A nanobody against a Trp repressor family protein

The surface this binder covers is made of short stretches of helix and their adjoining loops, where aromatic and aliphatic side chains lie among charged and polar ones. It belongs to a Trp repressor family protein from Bacillota, and the sequence may be just one domain of that protein.

Target: MQIDKIEAKMIDEFFDGILALESKEECFAFFDDLLTLNENKTIIQRYQVAKMLYEKKTYQTIEKETHASTATIARVKRSLFDGNNSYDMLFKRIEQANKLTENEEE

Starting nanobody: QVQLVESGGGLVQAGGSLRLSCAASGSISSIAKMGWYRQAPGKERELVAAIRFELDDTYYADSVKGRFTISRDNAKNTVYLQMNSLKPEDTAVYYCAAVDGDTLRRYWGQGTQVTVSS

Modelled complex:
């Protein structure tokens, strides 16, 4: 993993901080303090691209809705297969939580 | 733990075909994806092809699209890499990999040598 190239202590302290966040409001405030506007836009775009690829949307649809380039979409798709399966794990958890509230499909 | 055993490597002439197999055993019920990586001497390991089990979709590196096909046999917990139209640049050690969907741990096989002669 690319994260393994950073000192283990700093990695551990960072994720202790992430895991201490308890609400969307706290997440918004933390990432707004931590990252620039452009950095925030980039990570949110990549997450949305990963979600849409998980849902098997076409590149054309993803480009239109996220404004991501074809190159960005391809790189994120590679992460879904070359990565640690974290996107699939998270999206499954979110789907299960949403099913408990019973929403109409479509 | 997950154990992966590759087979099917060998020497083949350019334009020929090989089929690699990877059998998974052990605690395999939570494996979410499997794939094939390759590493040529002096080069970094690269992802060649992968399959996600639950979604049943595939990925191929651009250098192998149209020539390689990944598939699985659920009954034997085995994935295959059909390699057609082989080129000398496909020469590498090919590694099977699996990812546990619950723990996110990645497991590797020992590798199988593929050599493509001109």
């Amino acid at each position: 993993m690319q994260i393994d190239k950073i000192e283990a202590k700093m990695i551990d302290e960072f994720f202790d901080g992430i895991l201490a966040l308890e609400s969307k409001e706290e997440c918004f405030a933390f990432f707004d303090d931590l990252l620039t506007l452009n950095e925030n836009k980039t990570i949110i775009q990549r997450y949305q691209v990963a979600k849409m690829l998980y849902e098997k949307k076409t590149y054309q649809t993803i480009e239109k809705e996220t404004h991501a380039s074809t190159a960005t979409i391809a790189r994120v798709k590679r992460s879904l297969f070359d990565g640690n399966n974290s996107y699939d794990m998270l999206f499954k958890r979110i789907e299960q939580a949403n099913k408990l509230t019973e929403n109409e499909e479509e | 733990q997950v154990q992966l055993v590759e087979s099917g490597g060998g020497l083949v002439q350019a334009g020929g075909s090989l089929r690699l197999s990877c059998a998974a055993s052990g605690s395999i019920s939570s494996i979410a994806k499997m794939g094939w990586y390759r590493q040529a001497p002096g080069k970094e390991r690269e992802l060649v092809a992968a399959i996600r089990f639950e979604l049943d979709d595939t990925y191929y590196a651009d250098s192998v699209k149209g020539r390689f096909t990944i598939s699985r046999d659920n009954a034997k917990n085995t994935v295959y890499l059909q390699m057609n139209s082989l080129k000398p640049e496909d020469t590498a050690v090919y590694y099977c990999a699996a990812v546990d969907g619950d723990t996110l741990r990645r497991y590797w096989g020992q590798g199988t040598q593929v050599t493509v002669s001109s």

Every structure and outcome described here is computed, and none is measured. Residues are numbered sequentially along each chain, without an antibody numbering scheme. Each candidate is made from the best design so far and compared with it. The starting nanobody has no reliably predicted position on the target.

We try p.Tyr59Trp in CDR2, and predicted binding rises. A defined complex now appears, with Trp59 lying against the target's Lys77, Arg78 and Phe81. The broad indole probably suits both the phenyl ring and the long hydrocarbon stems of the basic residues. The mutation is kept.

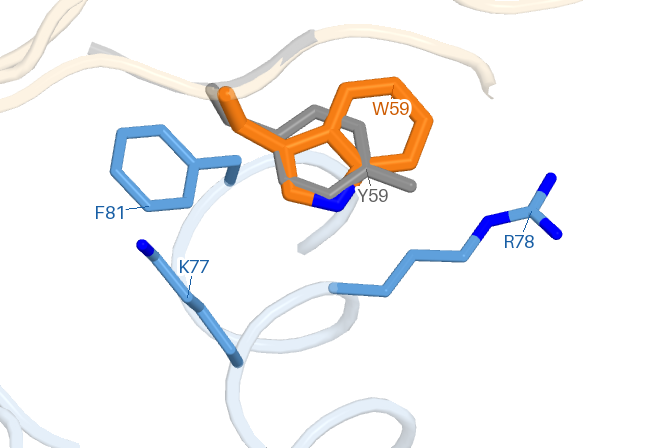
Close-up of p.Tyr59Trp with target Lys77, Arg78 and Phe81, showing the old side chain in gray, the new one in orange and target residues in blue. The close-ups each come from a single predicted structure, whose polar contacts are dashed; a bond that most other predictions lack is treated as absent in the text.

In a word, the prediction for p.Leu55Met in CDR2 is neutral. Methionine keeps leucine's backbone hydrogen bond to target Lys56, but its side chain rests on target Tyr54 instead of Lys56. Despite new hydrogen bonds from binder Lys33 and Arg106, the exchange seems to be even, and leucine stays.

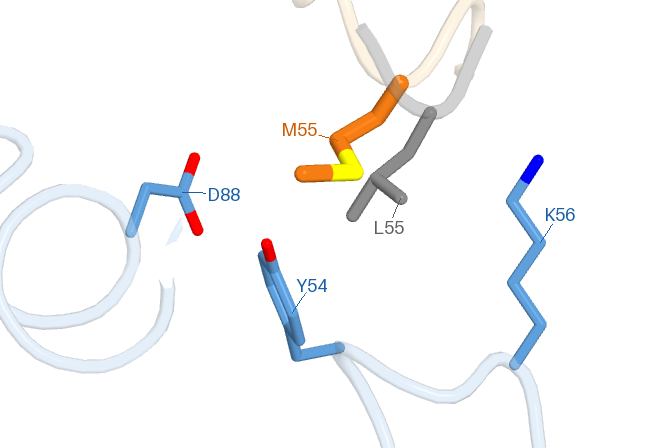
The p.Leu55Met mutation with target Tyr54, Lys56 and Asp88.

With p.Trp59Tyr and the CDR3 mutation p.Asp102Leu in place, the target is predicted to be engaged less well. The complex is no longer well defined. Binder Asp102 had no lasting contact to lose, so removing tryptophan is the likelier cause, though the pair cannot settle that.

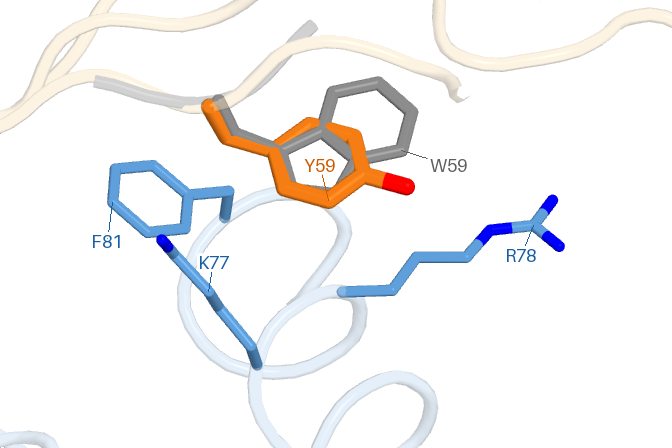
The p.Trp59Tyr mutation with target Lys77, Arg78 and Phe81.

We try p.Thr58Val with p.Trp59Gln, and modelled binding drops sharply. Again the nanobody has no dependable placement. Its Thr58 only grazed target Lys77 and Phe81, whereas Trp59 lay against both and against Arg78. Glutamine plausibly cannot replace that flat surface, but valine may share the blame.

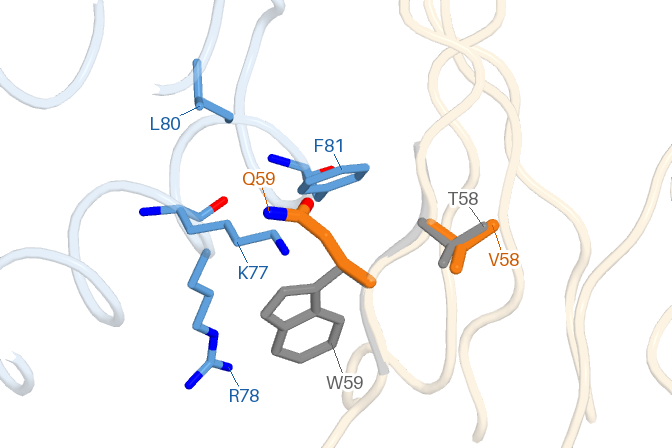
The p.Trp59Gln and p.Thr58Val variant, laid onto the earlier design's pose, with target Lys77, Arg78, Leu80 and Phe81.

The computed verdict on p.Lys33Tyr in CDR1 is much worse. Lysine donated a hydrogen bond to the backbone of target Leu80, and with tyrosine no convincing complex forms. A slender, flexible amine can probably reach a backbone carbonyl where a rigid ring cannot fit.

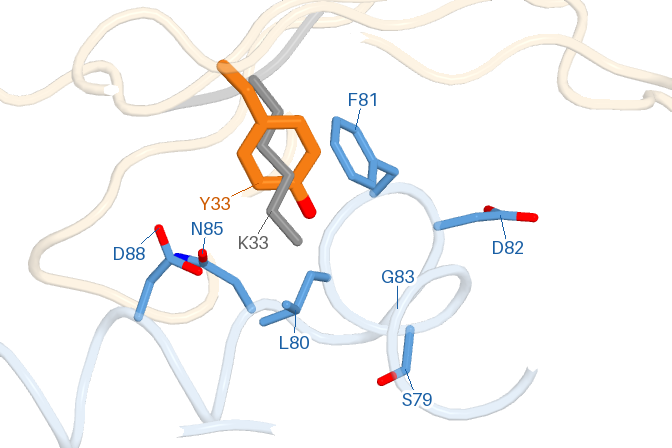
The p.Lys33Tyr mutation with target Leu80, Phe81, Asn85 and Asp88.

With p.Arg52His in CDR2, the model engages the target better. Histidine retains arginine's packing on target Phe81 and adds a hydrogen bond to target Asp88, so a compact polar ring appears to serve both neighbors. Binder Asp57 gains a salt bridge to target Lys77, while binder Leu55 loses its backbone bond to target Lys56. Binder Glu54 also comes close to the like charge of target Asp88. His52 is carried forward.

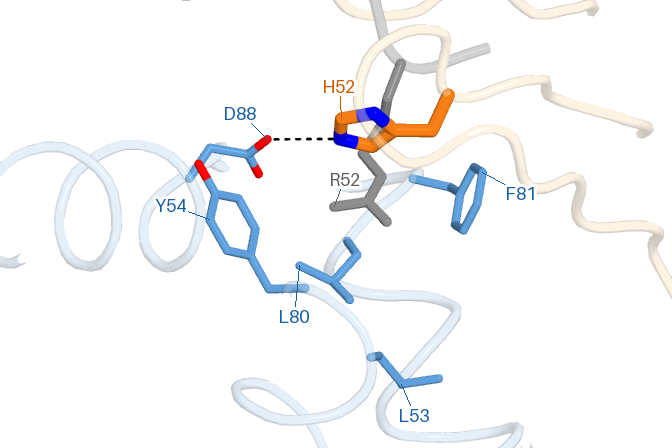
The p.Arg52His mutation with target Tyr54, Leu80, Phe81 and Asp88.

We try p.Trp59Tyr with p.Arg106Lys in CDR3, and predicted binding falls. Tyrosine still lies on target Arg78 and Phe81, lysine still bonds to the backbone of target Gly83, and CDR3 even gains backbone bonds to target Asn85. These contacts do not explain the decline, although a smaller ring at binder position 59 would fit the earlier results.

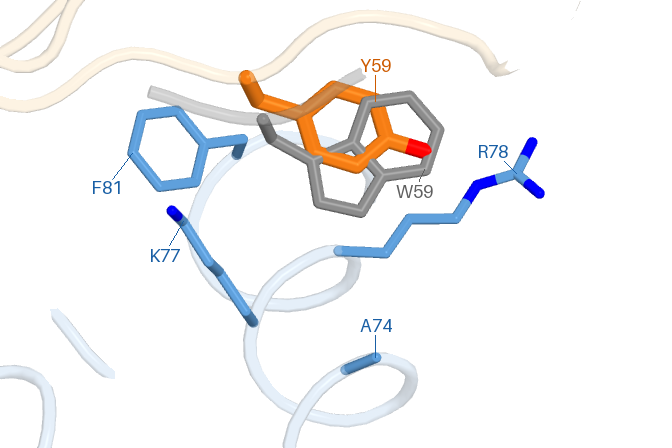
The p.Trp59Tyr mutation with target Ala74, Lys77, Arg78 and Phe81.

In a word, p.Val99Ile in CDR3 is predicted to be worse. Both side chains rest on target Asn85, and new contacts appear elsewhere, including a hydrogen bond from binder Glu54 to target Tyr54. Nothing here accounts for the loss, so valine stays without a clear structural reason.

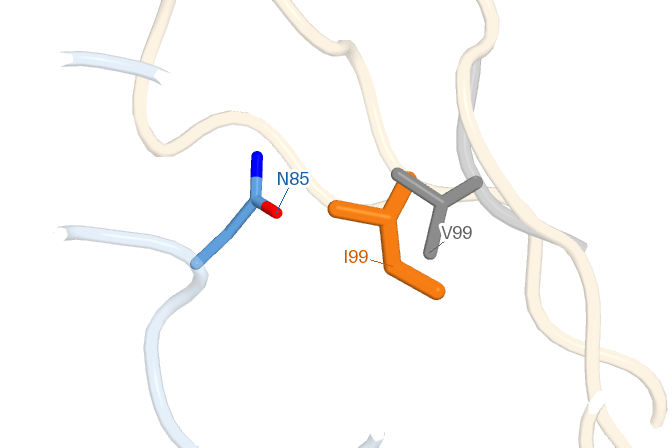
The p.Val99Ile mutation with target Asn85.

With p.Leu55Met, now alongside His52, predicted engagement improves. Leucine packed only on target Tyr54, whereas the longer, more flexible methionine settles among target Leu53, Tyr54, Leu80 and Phe81. Binder Glu54 also gains a hydrogen bond to target Tyr54. The same mutation was neutral beside binder Arg52, which suggests that access to this hydrophobic patch depends on that neighbor. Met55 is kept.

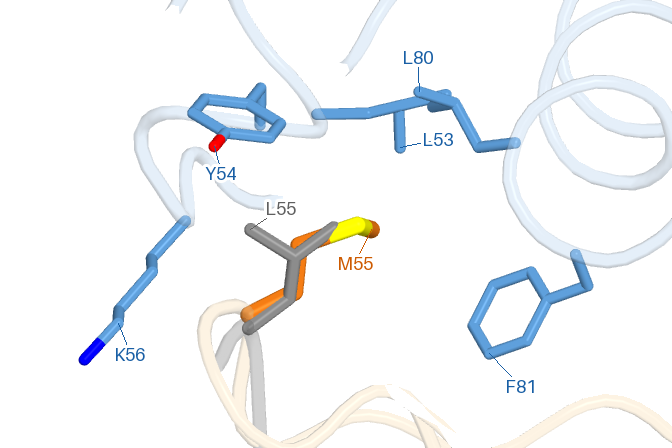
The p.Leu55Met mutation with target Leu53, Tyr54, Lys56, Leu80 and Phe81.

We try p.Leu104Ile in CDR3, and modelled binding drops. Leucine lay across target Asp88, Met89 and Lys92, with its backbone bonded to target Asn85. Isoleucine keeps only the Met89 contact, and binder Lys33 loses its salt bridge to target Asp88. Branching close to the backbone may prevent the side chain from spanning this helix.

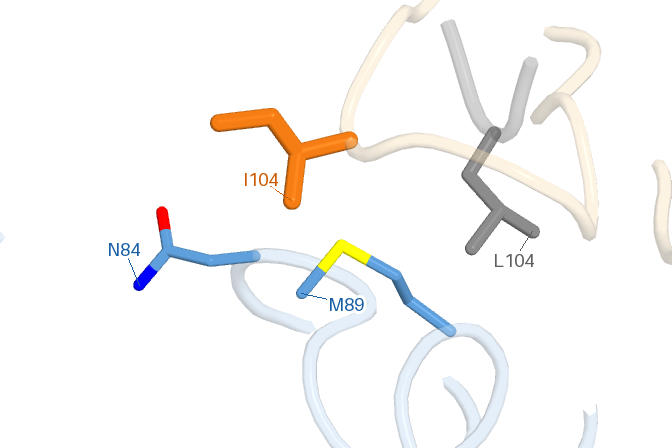
The p.Leu104Ile mutation, with the old binder laid onto the new pose, beside target Asn84 and Met89.

The computed verdict on p.Ala32Tyr in CDR1 together with p.Leu104Tyr is better. Alanine made no persistent contact, but Tyr32 packs against target Asp88 and hydrogen-bonds to it. Tyr104 preserves leucine's contacts and adds packing on target Asn85. Rings with polar tips seem suited to this partly charged surface. Both are carried forward, and neither can be credited alone.

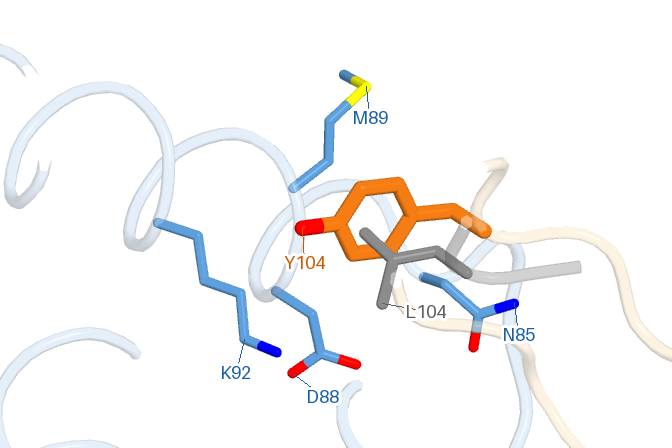
The p.Leu104Tyr mutation with target Asn85, Asp88, Met89 and Lys92.

With p.Arg106Tyr in place, the target is predicted to be engaged about as well as by the best design so far. Arginine hydrogen-bonded to target Asn85 and the backbones of target Phe81 and Gly83. Tyrosine keeps the Gly83 bond and packs on Asn85, perhaps making up in surface what it loses in bonds. Arginine stays.

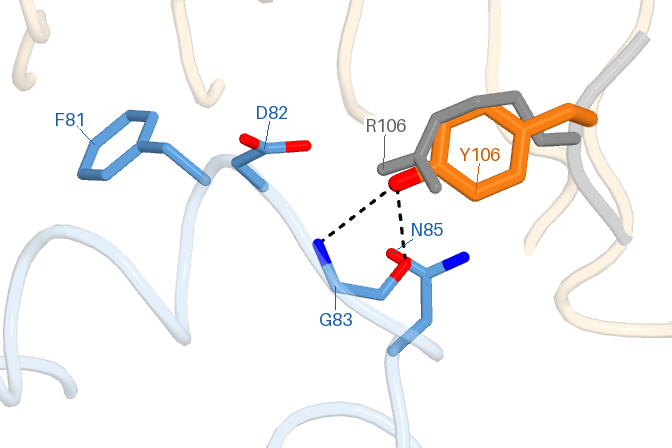
The p.Arg106Tyr mutation with target Phe81, Asp82, Gly83 and Asn85.

We try p.Asp102Lys, and predicted binding holds steady. Neither side chain stays in contact with the target, which probably explains why reversing the charge matters so little. Binder Tyr104 slips off target Lys92 without evident cost, and the mutation is not adopted.

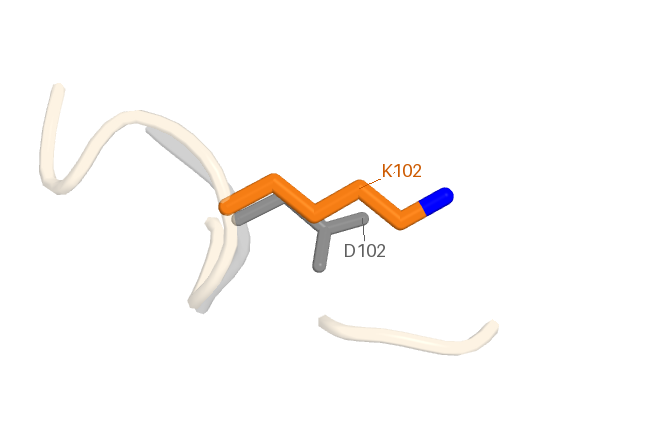
The p.Asp102Lys mutation, with no target residue close enough to draw.

In a word, the prediction for p.Val99Asn is worse. Packing on target Asn85 becomes a hydrogen bond, but binder Tyr32 and Lys33 lose their polar links to target Asp88, and framework Tyr37 loses its bond to target Asp82. The new bond may come at the expense of the surrounding network. Since isoleucine also fared worse, both size and polarity may matter here.

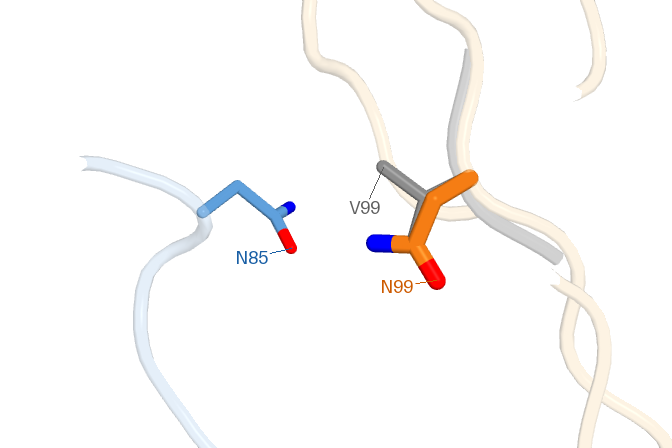
The p.Val99Asn mutation with target Asn85.

With p.Tyr32Lys and p.Arg106Gly in place, modelled engagement is far poorer. Lys32 touches target Asp88 without tyrosine's hydrogen bond, and glycine gives up all of arginine's bonds. Binder Glu54 and Tyr104 lose their hold on target Lys92, which turns to binder Gly101 and Asp102. The lost bonds probably outweigh the new ones, but the damage cannot be divided between the mutations.

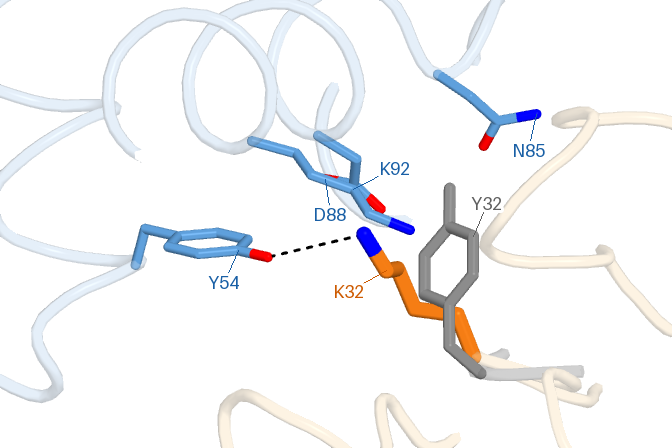
The p.Tyr32Lys mutation with target Tyr54, Asn85, Asp88 and Lys92.

We try p.His52Ala, and predicted binding drops. Alanine still touches target Phe81 but cannot hydrogen-bond to target Asp88, and binder Arg106 loses its bond to target Asn85. This suggests that histidine contributes more than simply being smaller than arginine.

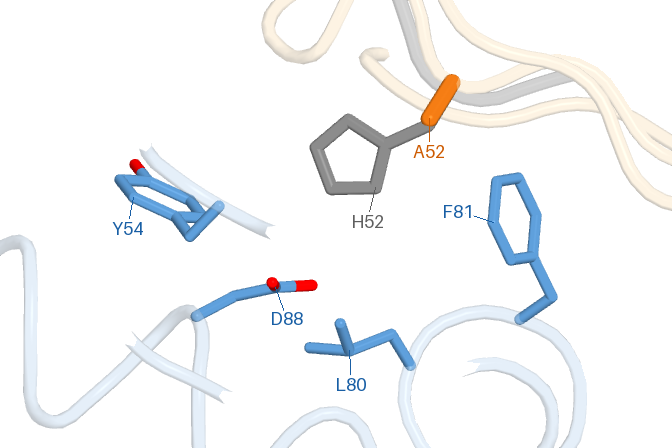
The p.His52Ala mutation with target Tyr54, Leu80, Phe81 and Asp88.

The computed verdict on p.Arg105Lys in CDR3 is neutral. Neither residue has a lasting target contact, and the charge is preserved, so little change is to be expected. Binder Tyr37 gains some packing on target Asp82, but arginine stays.

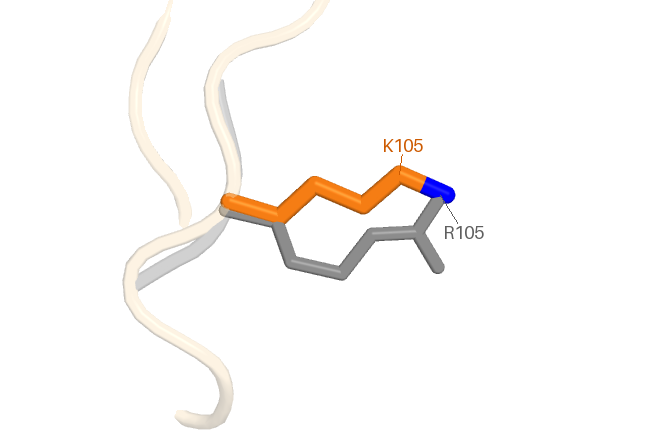
The p.Arg105Lys mutation, with no target residue close enough to draw.

With p.His52Arg in place, the target is predicted to be engaged far less well. Arginine packs on target Phe81 but lacks histidine's bond to target Asp88. Binder Met55 leaves target Leu53 and Leu80 for Lys56, and binder Glu54 loses its bond to target Tyr54. This supports the inference that a long side chain at position 52 keeps methionine out of its hydrophobic patch.

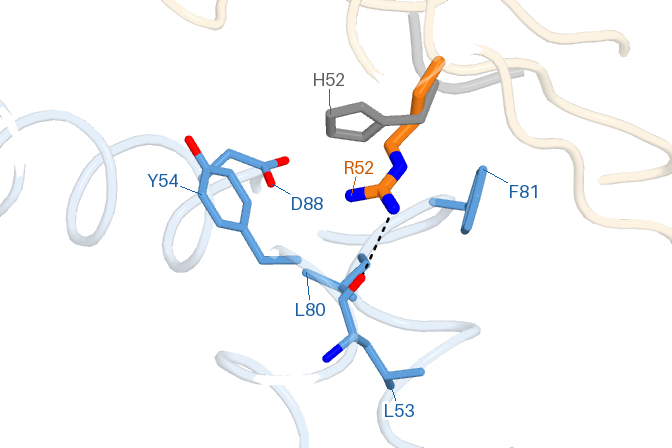
The p.His52Arg mutation with target Leu53, Tyr54, Leu80, Phe81 and Asp88.

The best design overall carries p.Ala32Tyr, p.Arg52His, p.Leu55Met, p.Trp59 in place of Tyr59, and p.Leu104Tyr. It is predicted to bind far better than the starting nanobody, with a confidently modelled interface.

Final nanobody: QVQLVESGGGLVQAGGSLRLSCAASGSISSIYKMGWYRQAPGKERELVAAIHFEMDDTWYADSVKGRFTISRDNAKNTVYLQMNSLKPEDTAVYYCAAVDGDTYRRYWGQGTQVTVSS

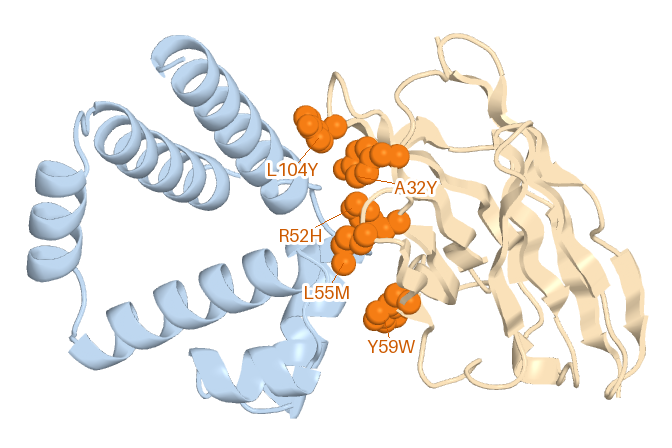
The final complex, with the target in pale blue, the binder in pale orange and side chains that differ from the start as orange spheres.

The predictions favor a binder that surrounds target Phe81. That means a broad aromatic tryptophan at binder position 59, a compact histidine at 52 that also bonds to target Asp88, and, given that histidine, a flexible methionine at 55 reaching target Leu53, Tyr54 and Leu80. Binder Leu47 and Ala50 complete this packing, while binder Glu54, Asp56 and Asp57 pair with target Lys92, Lys56 and Lys77 respectively.

Around target Asn85 and Asp88, the predictions favor lysine at binder position 33, a small nonpolar valine at 99, and tyrosines at 32 and 104, supported as a pair. Position 106 accepts arginine or tyrosine, both able to bond to the target's loop backbone, and the substitutions tried alone at 102 and 105 make little difference. The predicted choices to avoid are a smaller residue at 59, tyrosine at 33, arginine or alanine at 52, isoleucine or asparagine at 99, isoleucine at 104, and lysine at 32 combined with glycine at 106.